# Side-chain replacements in a minibinder against an ArnR1-like protein

The binder covered a mostly helical surface of an ArnR1-like winged helix-turn-helix domain-containing protein: a patch of leucine, isoleucine and alanine bordered by charged side chains.

Target sequence: MRRRSYIDVLVEILNEALNGCTKTRLIYRCNLNYQSSKRHLNKLLNARLLVKVKQTSNNATLYKTSEKGKELLQVLRRAKRLISG

Starting binder, 92 residues: DDKKEYEFILLVVVEFLLEFPNSKKTQKIVYDYLKKLEKEPGFKDPELKKIAASKIKLLKKSEKKGVSEKEFVKFIRKVLGKIEKEIEKDYN

Predicted structure:
């Protein structure tokens, strides 16, 4: 059994956040530990591949995949599909 | 600042090449994406341009004659080191 690579985790985060996702849900759905979640999320935010938005109904902070983040996600997913068939 | 965006994208796609160093299809997808990025107005930092150009040159060489997996991995690790140094300058 092969563990998830750094890139596998990035793909999962960008995919889960496509429509907006709380930090807690991202950590849970992507099976992140505390250190990796902080590092991965900070890098994605600093690179503007993930952005923070406020949910209008309750002012909650959501993490949402940006347009450039969607581009990267699609490239990586297409390439992974060709490898695995 | 567009530089941080592009340097992280480069890091990710180049590291993806290390995961599948024998996949010509993966290499072509990354190559096509790098060519797209080079045309974008925000992709103007000289060091990032050098890094992207070196990857394009490697991928063209691999297409023509074939490059051994060892040679490919060795070159990609050098490129990753350059990207990581640029990221450290910009984030730390």
């Amino acid at each position: 059994m092969r563990r998830r690579s750094y890139i596998d985790v990035l793909v999962e985060i960008l995919n889960e956040a496509l429509n907006g996702c709380t930090k807690t849900r991202l950590i849970y759905r992507c099976n992140l530990n505390y250190q990796s979640s902080k590092r991965h999320l900070n890098k994605l935010l600093n690179a503007r591949l993930l952005v923070k938005v406020k949910q209008t109904s309750n002012n909650a902070t959501l993490y949402k995949t940006s347009e450039k983040g969607k581009e990267l996600l699609q490239v990586l997913r297409r390439a992974k599909r060709l490898i695995s068939g | 600042d567009d530089k941080k965006e592009y340097e992280f994208i480069l890091l990710v796609v180049v590291e993806f090449l290390l995961e599948f160093p024998n996949s010509k299809k993966t290499q072509k997808i990354v190559y096509d994406y790098l060519k797209k990025l080079e045309k974008e107005p925000g992709f103007k930092d000289p060091e990032l341009k050098k890094i992207a150009a070196s990857k394009i040159k490697l991928l063209k060489k691999s297409e023509k004659k074939g490059v051994s997996e060892k040679e490919f991995v060795k070159f990609i690790r050098k490129v990753l080191g350059k990207i990581e140094k640029e990221i450290e300058k910009d984030y730390n």

Binder helix 1 lay across target Leu10, Leu49, Leu72 and Leu76, while helix 2 followed the target from Glu71 to Ile83. All structures and binding changes came from a computational model assessing predicted interfaces, not from measurement.

Each mutant was built on and compared with the working design, the best sequence so far. Residues belong to the binder unless labelled as the target's.

## 1. Val12 to Ala, Ile29 to Val

Computed binding went down sharply, and no reliable complex emerged. Val12 had packed against target Leu10, Leu72 and Leu76, and Ile29 against target Arg78, Ala79 and Leu82. Trimming both helices may have removed too much packing in this particular background.

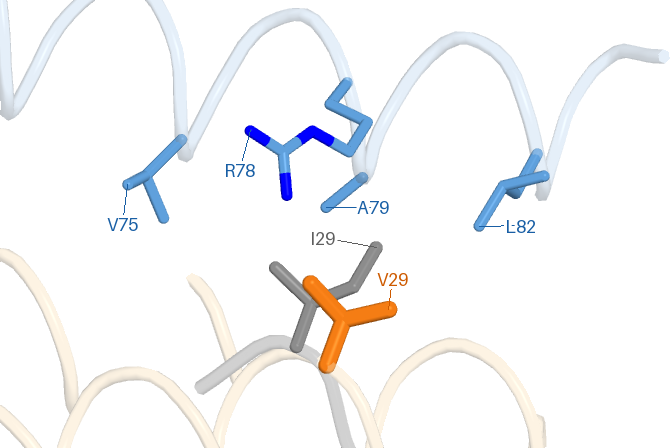
Ile29 to Val, overlaid on the earlier pose, with the old side chain gray, the new one orange and target Val75, Arg78, Ala79 and Leu82 blue. These views use one predicted model apiece and draw its polar contacts as dashes; the text goes by what most predictions agree on, which may be fewer bonds.

## 2. Glu5 to Gln, Glu15 to Arg, Ile29 to Val

This mutant was predicted to bind far better and became the working design. In helix 1, Gln5 traded a salt bridge with target Arg48 for hydrogen bonds to the backbone of target Ala47 and Arg48; an amide can donate hydrogen bonds, unlike a carboxylate. Arg15 packed against target Tyr6, which Glu15 had only grazed. Val29 kept just target Ala79, while Lys25 picked up target Leu82. No single replacement could be credited.

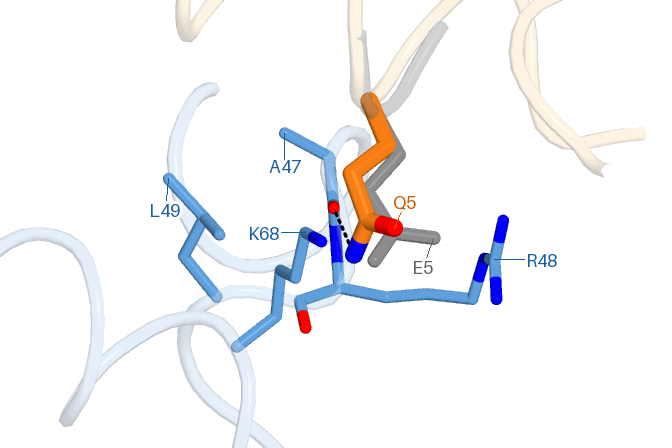
Glu5 to Gln beside target Ala47, Arg48, Leu49 and Lys68.

## 3. Leu11 to Ile, Thr26 to Ala, Asp45 to Ser

The combination was predicted to be neutral and was not kept. Position 26 in helix 2 switched from target Ile83 to Ala79, while Ile11 and Ser45 made no lasting contact. Glu19 gained hydrogen bonds to the target backbone, perhaps offset by packing lost at Ile9, Val12 and Phe16.

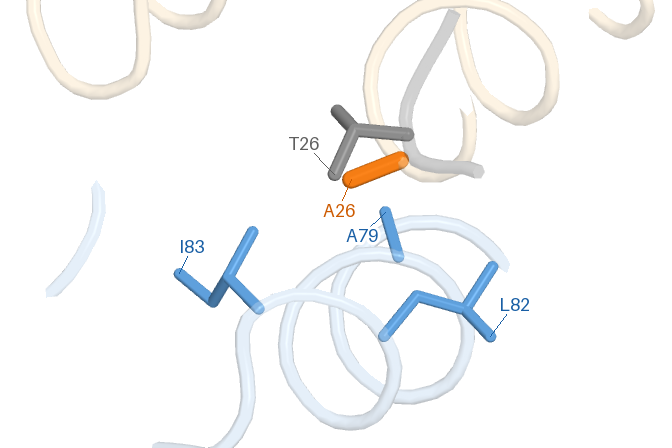
Thr26 to Ala near target Ala79, Leu82 and Ile83.

## 4. Gln5 to Met, Lys36 to Tyr

The predicted effect was strongly negative, with no dependable pose. Methionine cannot reproduce the amide hydrogen bonds of Gln5, and tyrosine cannot form the salt bridge from helix 2 to target Glu71. Either loss could have mattered.

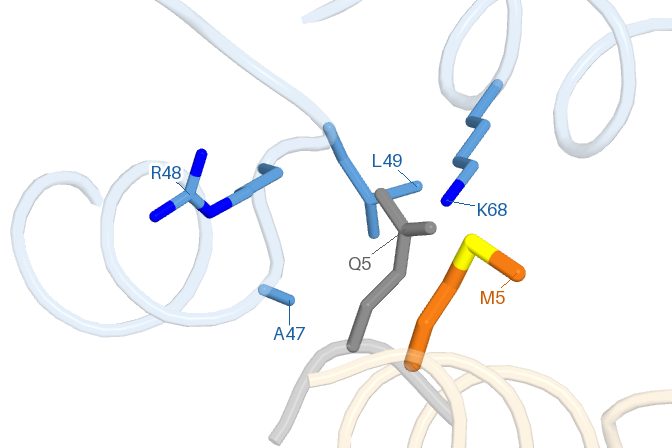
Gln5 to Met with target Ala47, Arg48, Leu49 and Lys68.

## 5. Arg15 to Glu, Glu40 to Asn

Computed binding fell steeply, and the binder's placement became uncertain. Arg15 had rested against target Tyr6, and loop residue Glu40 had paired with target Lys68. Removing that salt bridge and returning an acid to position 15 were both plausible costs.

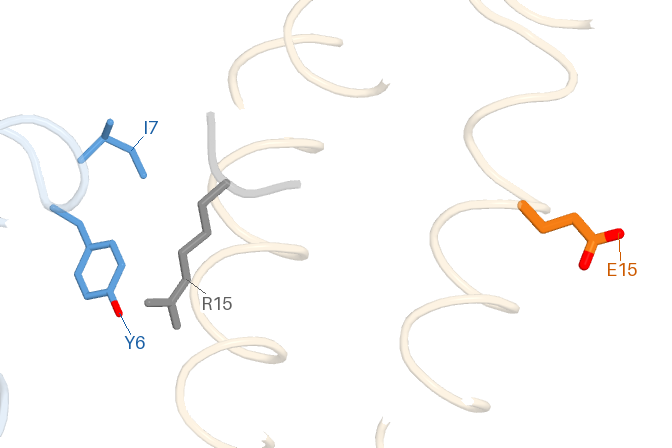
Arg15 to Glu, overlaid on the earlier pose, by target Tyr6 and Ile7.

## 6. Phe16 to Trp, Glu19 to Tyr, Tyr33 to Leu

These replacements were predicted to be highly deleterious and gave no trustworthy structure. Phe16 had sat among target Ile7, Leu76, Ala79 and Lys80, where tryptophan may be too large. The other two removed side chains that had hydrogen-bonded to target Ser5 and Glu71.

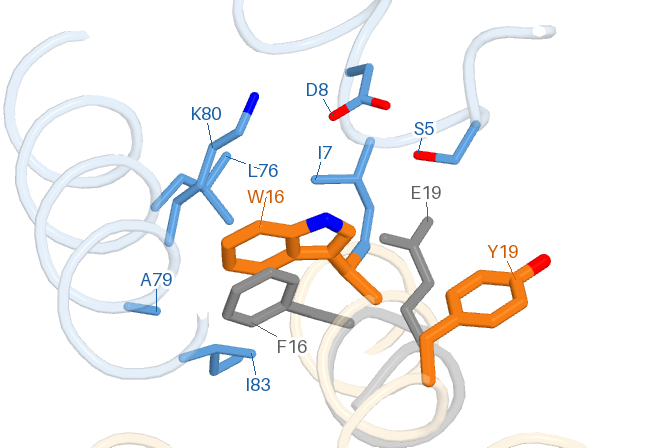
Phe16 to Trp and Glu19 to Tyr among target Ser5, Ile7, Asp8, Leu76 and Lys80.

## 7. Asp2 to Trp, Phe16 to Met

The mutant was predicted to bind much worse. Trp2 lost the salt bridge to target Arg48 and found no steady partner. Met16 reached target Ile7 and Leu76 but no longer Ala79 or Lys80. The binder shifted, shedding contacts at Asp1, Thr26 and Val29, which suggested that one or both original residues helped anchor it.

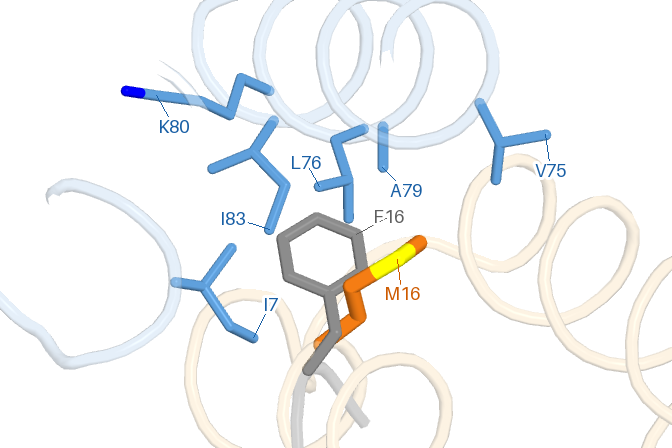
Phe16 to Met facing target Ile7, Leu76, Ala79 and Lys80.

## 8. Val12 to Ser, Phe16 to Asp, Ser23 to Asn

Computed binding went far down, leaving no credible pose. Val12 and Phe16 had covered target leucines, where burying polar groups, especially a charged aspartate, was probably costly. Loop residue Ser23 had only brushed target Ile83.

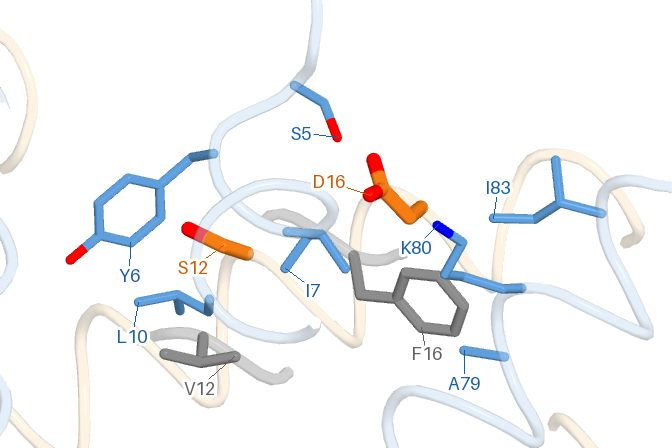
Phe16 to Asp and Val12 to Ser near target Ile7, Leu10, Ala79 and Lys80.

## 9. Gln5 to Ile, Val12 to Ala, Phe20 to His

The predicted effect was large and negative, and the complex was poorly defined. Isoleucine lacks the hydrogen-bonding amide of Gln5, and histidine offers target Ile83 a more polar partner than loop residue Phe20 did. These possible costs could not be separated from the effect of shortening Val12.

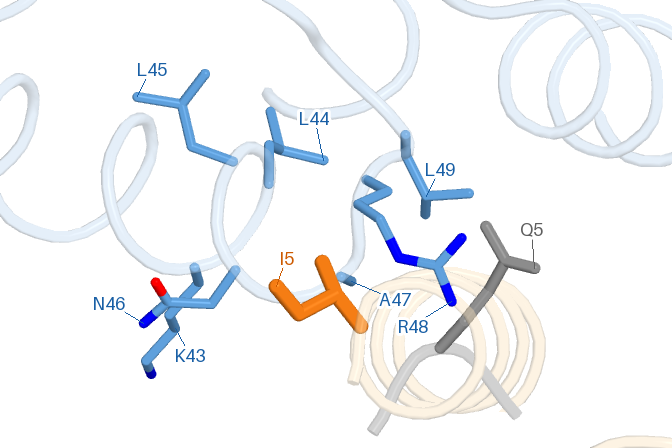
Gln5 to Ile, overlaid on the earlier pose, alongside target Lys43 through Leu49.

## 10. Phe16 to Trp, Phe20 to Tyr, Tyr33 to Asn

This set was predicted to be severely deleterious, with no settled binding mode. Trp16 may again have crowded its site, while the small, polar Asn33 seemed a poor substitute for a ring lying on target Glu71 and Val75. Tyr20 added a hydroxyl to the ring that had met target Ile83.

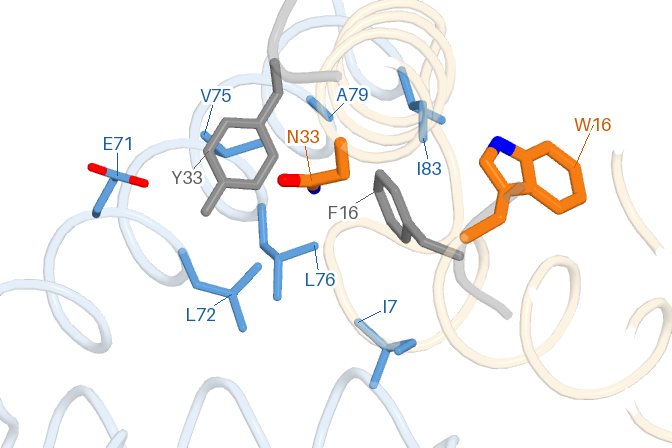
Phe16 to Trp and Tyr33 to Asn, overlaid on the earlier pose, with target Ile7, Glu71, Val75 and Leu76.

## 11. Asp1 to Gln, Phe20 to Trp

Computed binding dropped heavily, and the binder could not be placed reliably. Asp1 had made a backbone hydrogen bond with target Arg48, which glutamine might preserve. Extra bulk against target Ile83 was therefore the likelier cause, though it was not isolated.

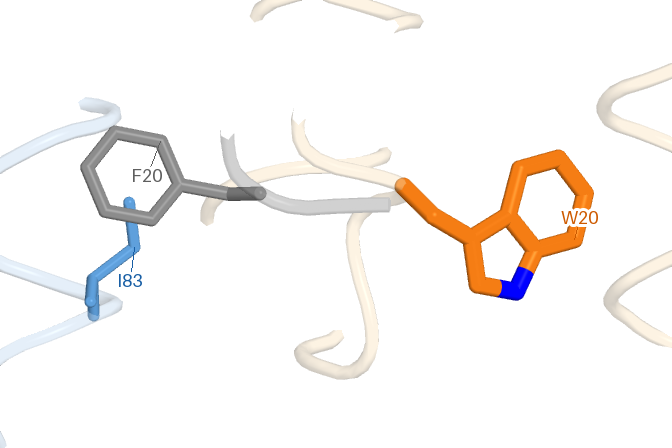
Phe20 to Trp, overlaid on the earlier pose, next to target Ile83.

## 12. Phe20 to Glu, Ser23 to Ile, Glu40 to Gln

The mutant was predicted to bind far worse and lacked a convincing pose. Glu20 put a charge where a ring had covered target Ile83, and Gln40 could not keep the salt bridge to target Lys68. Both were plausible liabilities; the role of Ile23 remained unclear.

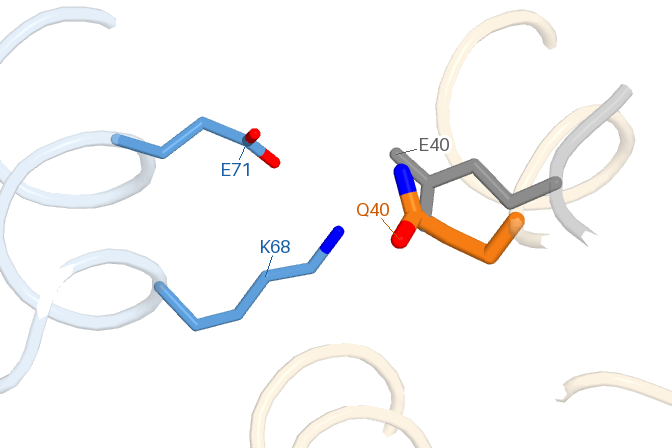
Glu40 to Gln, overlaid on the earlier pose, near target Lys68 and Glu71.

## 13. Val12 to Ala, Thr26 to Ala

Computed binding went up, and both replacements entered the working design. Ala12 kept target Leu72 but gave up Leu10 and Leu76. Ala26 added target Ala79 to its Ile83 contact, and Glu19 gained hydrogen bonds to the backbone of target Tyr6 and Ile7.

Smaller side chains may have let the helices settle differently. Since Ala12 had appeared in deleterious mutants 1 and 9, and Ala26 in neutral mutant 3, the accompanying replacements evidently mattered.

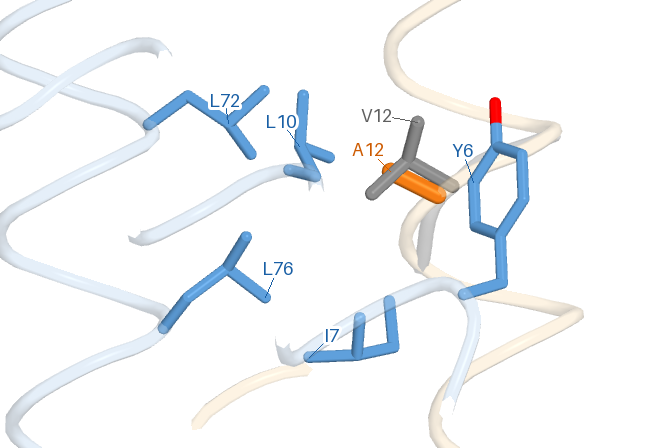
Val12 to Ala opposite target Leu10, Leu72 and Leu76.

## 14. Arg15 to Lys, Val30 to Ile, Lys55 to Leu

The predicted effect was positive, so all three were carried forward. Their own contacts did not explain it: Lys15 still met target Tyr6 and Ile7, Ile30 still skimmed target Val75 and Ala79, and position 55 in helix 3 stayed off the interface. Elsewhere, Phe8 gained target Leu72 and Phe16 regained target Leu76, although Glu19 lost its bonds to the target backbone. Better seating of the two rings may have helped.

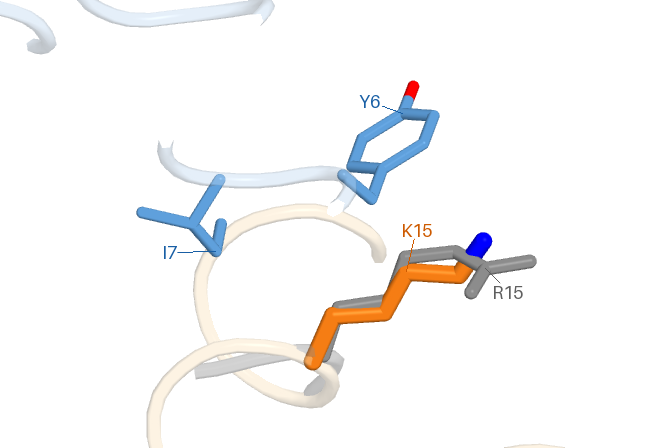
Arg15 to Lys beside target Tyr6 and Ile7.

## 15. Asp2 to Met, Phe8 to Trp, Ile9 to Val

This mutant was predicted to bind worse and was set aside. Met2 lost the salt bridge to target Arg48. Despite its size, Trp8 kept only target Lys43 and Ala47, losing Leu10, Leu44, Leu49 and Leu72. Val9 also lost target Leu49 and Leu72, so poorer coverage of the leucines by helix 1 probably contributed.

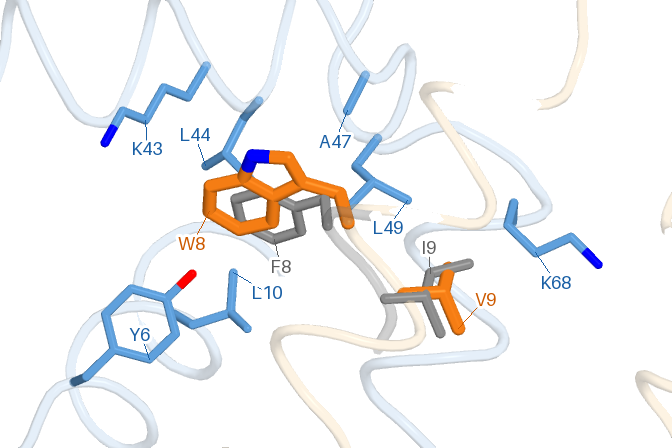
Phe8 to Trp and Ile9 to Val among target Leu10, Lys43, Ala47, Leu49 and Lys68.

## 16. Gln5 to Trp, Asn22 to Gln, Lys25 to Trp

Computed binding went down greatly. Trp5 packed against target Ala47, Leu49 and Lys68 but made no hydrogen bonds to the backbone there, a likely cost. Ile9 and Tyr33 also lost leucine contacts. Trp25 simply retained target Leu82, and loop position 22 remained without a steady partner.

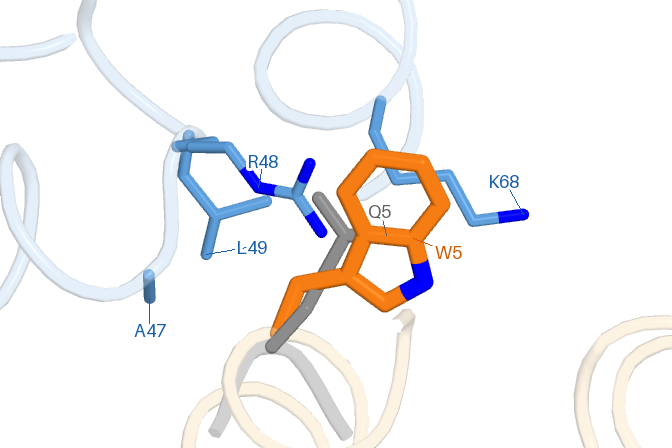
Gln5 to Trp against target Ala47, Arg48, Leu49 and Lys68.

## The resulting design and what the predictions favored

Mutant 14 was the best overall and was predicted to bind far better than the start. It carried Gln5, Ala12, Lys15, Ala26, Val29, Ile30 and Leu55.

Final sequence: DDKKQYEFILLAVVKFLLEFPNSKKAQKVIYDYLKKLEKEPGFKDPELKKIAASLIKLLKKSEKKGVSEKEFVKFIRKVLGKIEKEIEKDYN

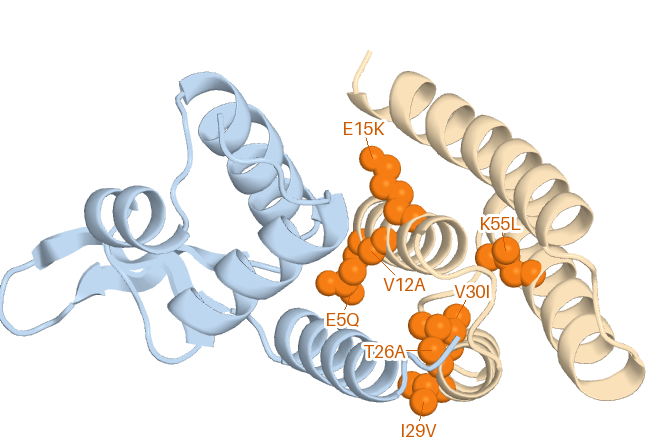
The final complex, with the target pale blue, the binder pale orange and side chains differing from the start as orange spheres.

Because replacements came in groups, the preferences at single positions are inferences. The predictions favored a hydrophobic center, with Phe8, Ile9 and Phe16 over the target leucines, Phe20 on target Ile83 and Tyr33 on target Val75. Small residues at 12, 26 and 29 suited it in combination. At the rim, they favored Gln5 for bonding to the target backbone, Lys or Arg at 15 against target Tyr6, and salt bridges from Asp2, Lys36 and Glu40 to target Arg48, Glu71 and Lys68, respectively.

The predictions argued against hydrophobic residues at 5, tryptophan in place of the interface phenylalanines, acids at 15, 16 or 20, smaller residues at 33, and removal of those three salt bridges.